Design review of a nanobody against toxin RelE4

The nanobody covers a mostly helical surface of the Pseudomonadota toxin RelE4, where leucines, a valine and a tryptophan from a neighboring strand lie beside a run of acidic side chains. All structures and binding effects described here are computed estimates that still need testing by experiment.

Target sequence: MHSLVWKKQALADLLKIVQHIAQDNPDAAEALADDIEAKVGKLREFPEMYNPGRKRGTRELVAHENYIVVYRVTVKRVDVLRVKHAAQQWP

Starting nanobody: QLQLVESGGGLVQAGGSLRLSCTASGSAKFSGWFRQGPGKEREFVAYIYIRLGMTYYADSVKGRFTISRDNAKNTLYLQMNSLKSEDTAVYYCAARGRGYRGDRVWGKGTRVTVSS

Folding the sequences together gives this model.
């Protein structure tokens, strides 16, 4: 089982998204945060479950209708790198 | 069955402080604090996402209220400073039981009355 690390930028990304939604719909913000955390948590067991990402060496998980999680798998660790809007330009 | 018990409410003068507590009867993923003022719908006050290290506050309480958790005591806190009459409400904590998708459970509430 791989360990899971949320990198600083990924946490900042998620916080910004959640805070923006919570201004109008706090319950939706909580649900989104919970959903993303749960799906990312499965990467400990299934680190290569999702397709290779647009940036070399990364993978992308569609965590919610409009949000993707960019991550990297190393020998024993999954690094969560970014959380982005699905239409947002990346890399 | 997960049960939540709030305490720490009471009567306080404007400008004062109170600390609310919410103790869970078992394993719980706390969501945060909500309140319902007289004749109003329940509104959120503060959220906590302890695993991700994130907190979020309603604009009306930002800078005055602080949410925190004591894992050893299975207790969620709300420190309320610089209280105003508009903070008068019944305050509820919320949490989820087993798994992420468990139903949200509410406490019975604790009453806070802020007088001038």
């Amino acid at each position: 089982m791989h360990s899971l690390v949320w990198k600083k930028q990924a946490l900042a990304d998620l916080l910004k998204i959640v805070q923006h939604i919570a201004q109008d719909n706090p319950d939706a913000a909580e649900a989104l945060a919970d959903d993303i955390e749960a799906k990312v948590g499965k990467l400990r067991e299934f680190p290569e479950m999702y397709n290779p990402g647009r940036k070399r060496g990364t993978r992308e998980l569609v965590a919610h209708e409009n949000y993707i999680v960019v991550y990297r798998v190393t020998v024993k660790r999954v690094d969560v790198l970014r959380v982005k809007h699905a239409a947002q330009q990346w890399p | 069955q997960l049960q939540l018990v709030e305490s720490g409410g009471g009567l306080v003068q404007a400008g004062g402080s109170l600390r609310l507590s919410c103790t869970a009867s078992g394993s719980a993923k706390f969501s945060g604090w909500f309140r319902q003022g007289p004749g109003k719908e329940r509104e959120f006050v503060a959220y906590i996402y302890i695993r991700l290290g994130m907190t979020y506050y309603a604009d009306s309480v930002k800078g005055r209220f602080t949410i925190s958790r004591d894992n050893a005591k299975n207790t969620l806190y709300l420190q309320m400073n610089s209280l105003k009459s508009e903070d008068t409400a019944v305050y509820y904590c919320a949490a989820r039981g087993r798994g992420y998708r468990g139903d949200r459970v509410w406490g019975k509430g604790t009453r806070v009355t802020v007088s001038s």

Numbering is sequential along each chain and follows no antibody scheme. Each trial makes replacements in the incumbent, the best binder so far.

Trial 1 makes K29->R + T55->A in the starting design, which has no reliable placement on the target. The pair improves predicted binding and is kept. Binder R29 forms a salt bridge with target D34, while binder A55 grazes target L15. Arginine's broad charged group may anchor the loop, but neither replacement is tested alone.

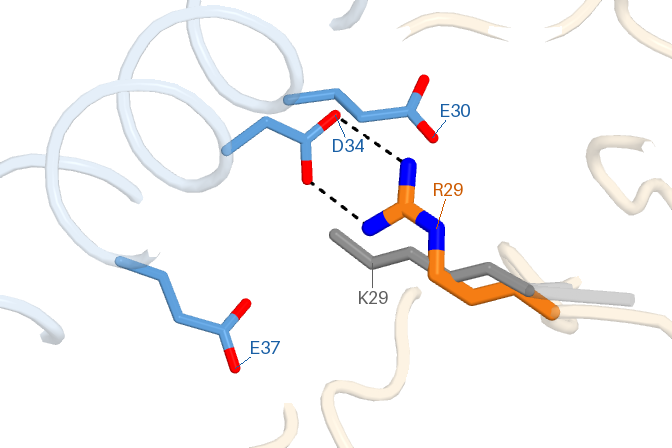
K29->R near target E30, D34 and E37, with the old side chain gray, the new one orange and target residues blue. Only one of the repeated predictions is pictured each time, with dashes for its possible hydrogen bonds; the description keeps to bonds found in a majority of the models.

Trial 2 makes S31->D + Y49->F + Y56->N + R101->I. Binder S31 hydrogen-bonds to target E30, Y49 rests on target A33, Y56 covers target L15, V18, Q19 and A22, and R101 has no steady partner. Predicted recognition is far poorer, and no dependable pose remains. Plausibly, aspartate repels target E30 and asparagine is too small and polar to replace the ring at 56.

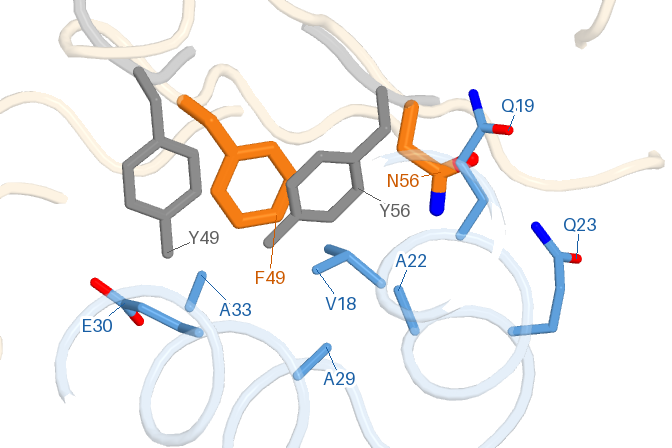
Y56->N and Y49->F with target V18, Q19, A22 and A33.

Trial 3 makes F30->H, replacing a ring with no lasting target contact. Against the incumbent, the predicted advantage goes to the variant, and H30 is carried forward. The histidine lies against target E30 and hydrogen-bonds to target D34, suggesting that a polar ring suits this acidic patch. Binder R96 gains a salt bridge to target D27, while S31 loses its bond to target E30 and Y56 leaves target L15.

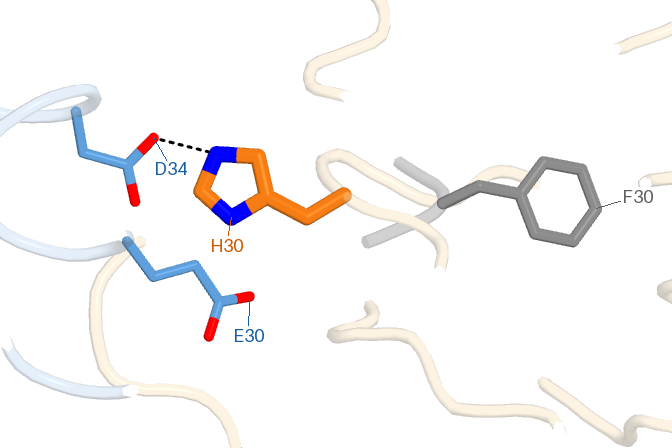
F30->H beside target E30 and D34.

Trial 4 makes R29->K + H30->T + Y49->K + L52->R. Binder R29, H30 and Y49 all bond to target D34; H30 also touches target E30, and Y49 target A33 and E37. Binder L52 sits against target W6, L11 and E37. The set greatly reduces predicted binding. Binder K49 forms salt bridges with target D34 and E37, but K29 and T30 disengage and R52 keeps only target W6. The new charge pairs apparently cannot repay those losses.

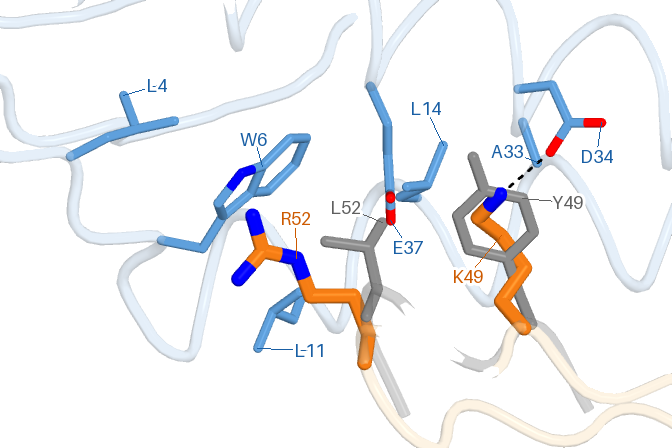
Y49->K and L52->R with target W6, L11, A33, D34 and E37.

Trial 5 makes Y49->P + Y100->D. Binder Y49 contacts target A33, D34 and E37, while Y100 has no steady partner in this incumbent. Modelled recognition is much poorer, with no settled placement. Proline may distort the binder's strand, and aspartate may be repelled by the acidic helix.

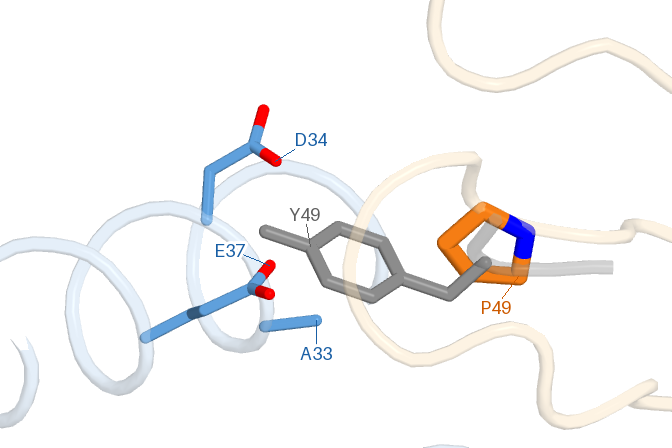
Y49->P near target A33, D34 and E37.

Trial 6 makes G102->R at a position without stable target contact. The computed comparison is roughly a tie, so the incumbent stays. The arginine finds no partner either, which suggests that extra positive charge does little by itself.

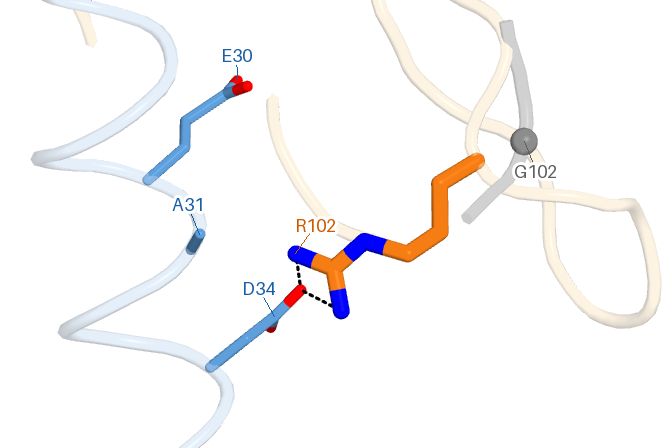
G102->R with target E30, A31 and D34.

Trial 7 makes H30->Y + Y49->F. Both old side chains hydrogen-bond to target D34, and between them they also touch target E30, A33 and E37. The pair sharply lowers predicted binding, and the pose becomes uncertain. Phenylalanine lacks the bonding hydroxyl and tyrosine may fit histidine's place badly, but the two effects cannot be separated.

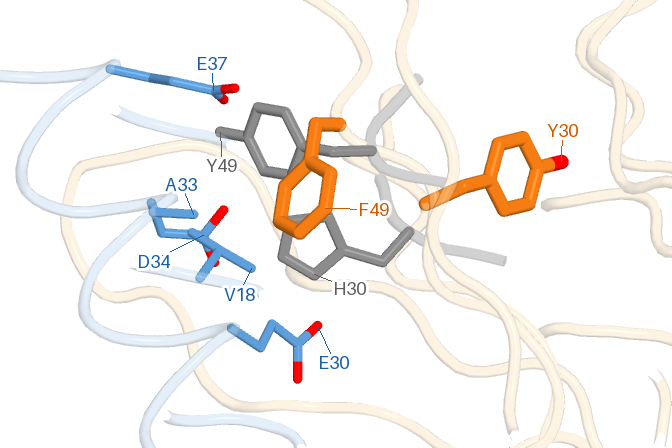
Y49->F and H30->Y with target E30, A33, D34 and E37.

Trial 8 makes Y49->L + M54->L + R98->D + G102->R. Binder Y49 lies on target A33, D34 and E37, and M54 on target L14, L15 and V18; the other two have no steady contact. Predicted recognition is better, and all four replacements enter the incumbent. Binder L49 touches only target A33, L54 meets target L11 and L14, and D98 and R102 remain unengaged. Binder H30 trades its hydrogen bond with target D34 for one with E37, and R96 loses target D27. The leucines may fit the nonpolar surface better, though no single replacement can take the credit.

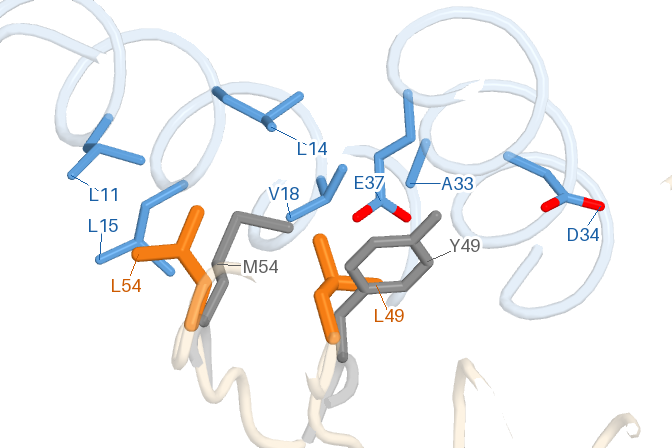
M54->L and Y49->L with target L11, L14, L15, V18 and A33.

Trial 9 makes Y56->R, replacing the ring that covers target V18, Q19 and A22. The incumbent holds a large predicted advantage, and the variant cannot be placed reliably. A flexible, charged side chain is probably a poor substitute for a flat ring on this uncharged patch.

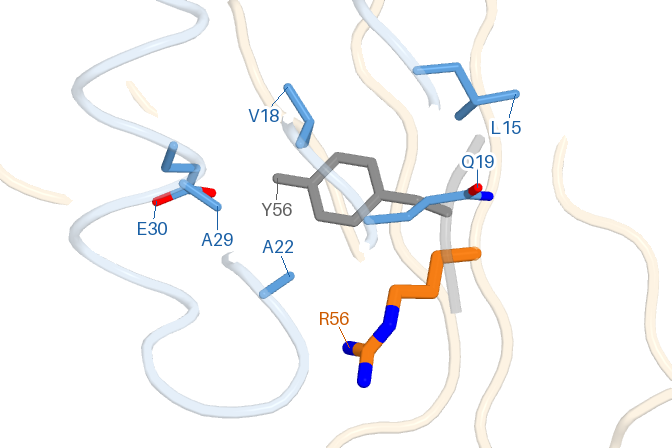
Y56->R near target L15, V18, Q19 and A22.

Trial 10 makes R51->Y, where the arginine only brushes target E37. This does essentially nothing to predicted binding and is not kept. The tyrosine has no steady contact, and binder F34 loses its packing against target P26. Position 51 appears peripheral.

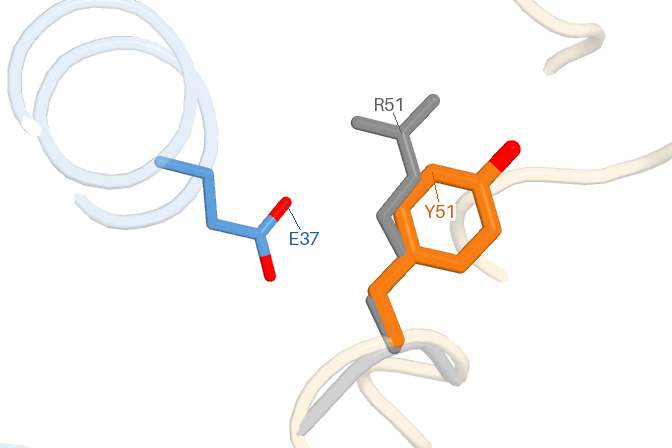
R51->Y with target E37.

Trial 11 makes R29->Y + Y47->F + R51->L + R104->K. Binder R29 pairs with target D34 and R104 with target D27 and E30, while Y47 hydrogen-bonds to target E30 and R51 grazes target E37. Computed recognition is far poorer, and no trustworthy pose emerges. Disturbing several bonds to the acidic helix at once is the likely cause, even though lysine preserves the charge at 104.

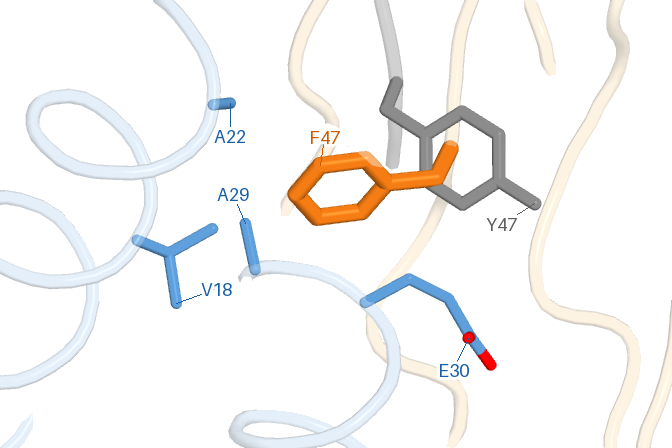
Y47->F near target V18, A22, A29 and E30.

Trial 12 makes R29->M + R51->F + L52->F + A55->R. Binder R29 bridges to target D34 and L52 rests on target W6, L11 and E37; R51 and A55 skim target E37 and L15, respectively. The predicted advantage lies with the incumbent. Binder F51 packs against target E37, F52 adds target L14 and A33, and R55 stays marginal. However, M29 has no partner, and binder H30, L54 and Y100 lose packing with target D34, L11 and A38, respectively. Broader aromatic contact seemingly fails to offset these losses and the missing salt bridge.

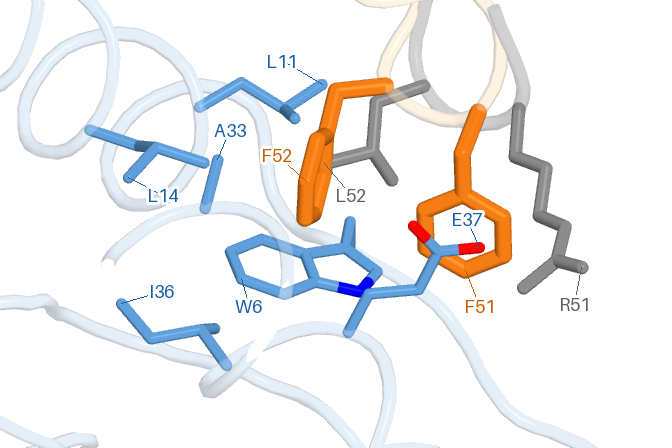
L52->F and R51->F with target W6, L11, L14, A33 and E37.

Trial 13 makes Y47->W + L52->D + A55->V + Y100->A. Binder Y47 bonds to target E30, L52 touches target W6, L11 and E37, and A55 skims target L15. In this incumbent, Y100 lies on target D34 and A38 and hydrogen-bonds to target D35. The set cuts predicted binding severely. The pose shifts, W47 touches target E30 without the hydrogen bond, V55 remains marginal, and D52 and A100 disengage. Aspartate probably suits neither the nonpolar residues nor the glutamate around position 52, although the shift blurs individual effects.

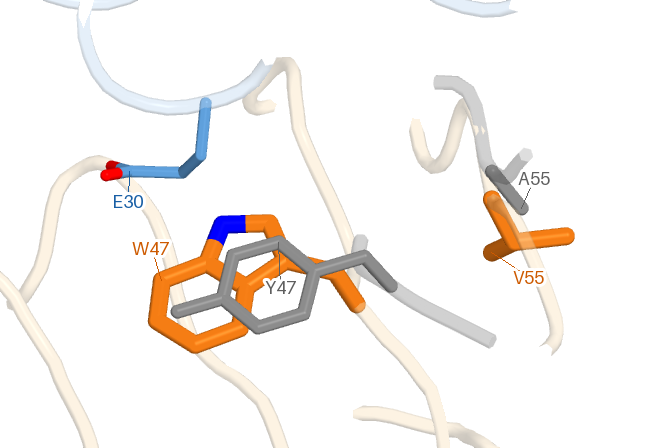
Y47->W and A55->V with target E30.

Trial 14 makes H30->Y + L49->Y + G99->D + Y100->S. Binder H30 hydrogen-bonds to target E30 and E37, L49 touches target A33, G99 has no partner, and Y100 contacts target D34, D35 and A38. Predicted recognition is poorer. The restored Y49 bonds to target D34 and E37, and binder R51 and R96 gain salt bridges, but Y30 merely rests on target E30, and D99 and S100 are unengaged. The lost histidine and tyrosine interactions may outweigh the gains.

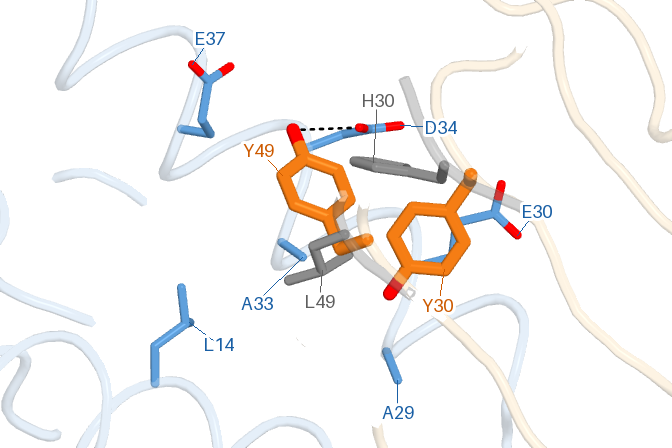
H30->Y and L49->Y with target E30, A33, D34 and E37.

Trial 15 makes Y56->F, removing the hydroxyl from the ring over target V18, Q19 and A22. The modelled comparison favors the incumbent. Phenylalanine keeps those contacts and adds target L15; elsewhere, binder R101 gains a salt bridge to target D35 and H30 loses its hydrogen bond to target E30. The local contacts do not explain the preference for tyrosine.

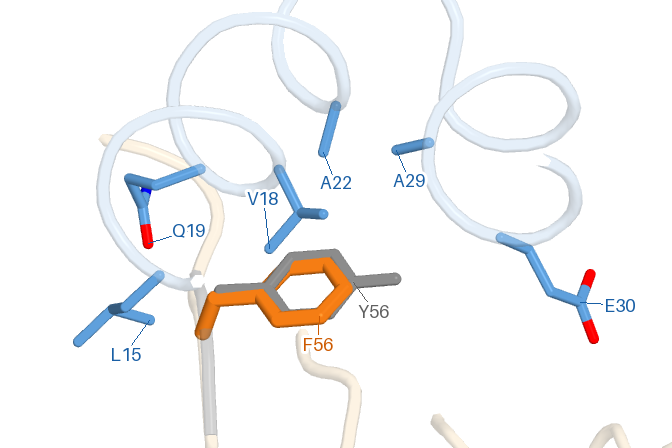
Y56->F near target L15, V18, Q19 and A22.

Trial 16 makes Y47->K + R96->S. Both old residues lie against target E30, the tyrosine making a hydrogen bond and the arginine a salt bridge. The pair reduces predicted binding. Binder K47 now supplies the salt bridge and S96 the hydrogen bond, while H30 loses its bond to target E37, and binder F34 and Y100 lose target P26 and A38, respectively. Shape around target E30 seems to matter along with charge.

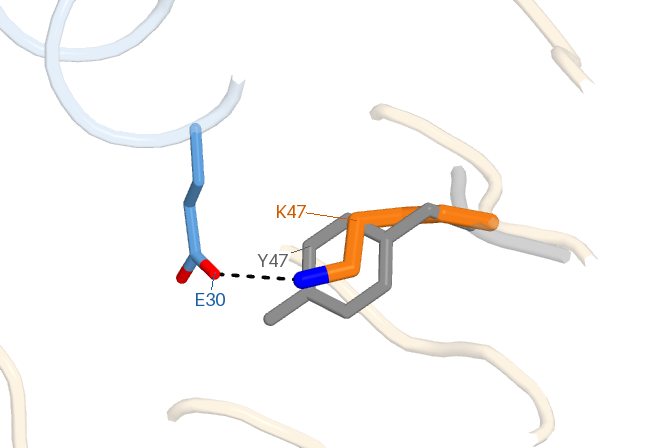
Y47->K beside target E30.

The best design overall comes from trial 8 and carries K29->R + F30->H + Y49->L + M54->L + T55->A + R98->D + G102->R. Its modelled interface is confident, and its predicted binding is far better than that of the starting nanobody.

Final sequence: QLQLVESGGGLVQAGGSLRLSCTASGSARHSGWFRQGPGKEREFVAYILIRLGLAYYADSVKGRFTISRDNAKNTLYLQMNSLKSEDTAVYYCAARGDGYRRDRVWGKGTRVTVSS

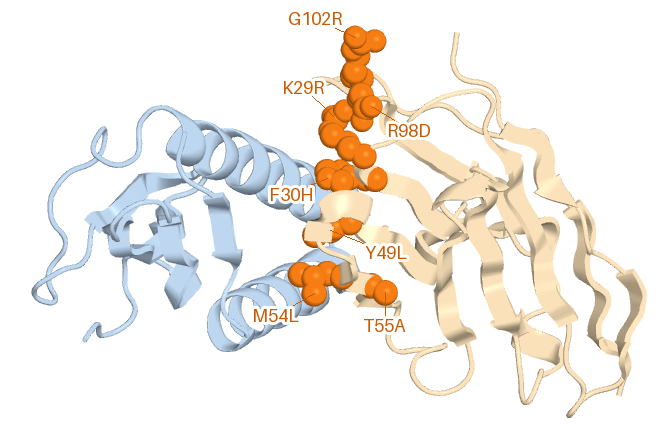
The whole final complex, with the target pale blue, the binder pale orange and side chains that differ from the start as orange spheres.

Along the target's acidic helix, the predictions favor well-placed positive charges and hydrogen-bond donors. Binder R29 pairs with target D34, R96 with target E30, and R104 with target D27 and E30. Polar rings complete this side: binder H30 bonds to target E30 and E37, Y47 to target E30, and Y100 to target D35.

On the less polar surface, they favor leucines at binder 49, 52 and 54, covering target A33, W6, L11 and L14, and tyrosine at 56 over target V18, Q19 and A22. Binder F34 and F44 on target P26, and the backbone bonds from Y57 and D59 to target Q23, also contribute contacts but are untested. Single replacements support H30 and Y56 directly, while the other preferences rest on combined changes.

The predictions argue against charged residues at binder 52 or 56, and against stripping the target's acidic helix of its partners in exchange for hydrophobic bulk. Added positive charge that finds no partner shows no expected benefit by itself.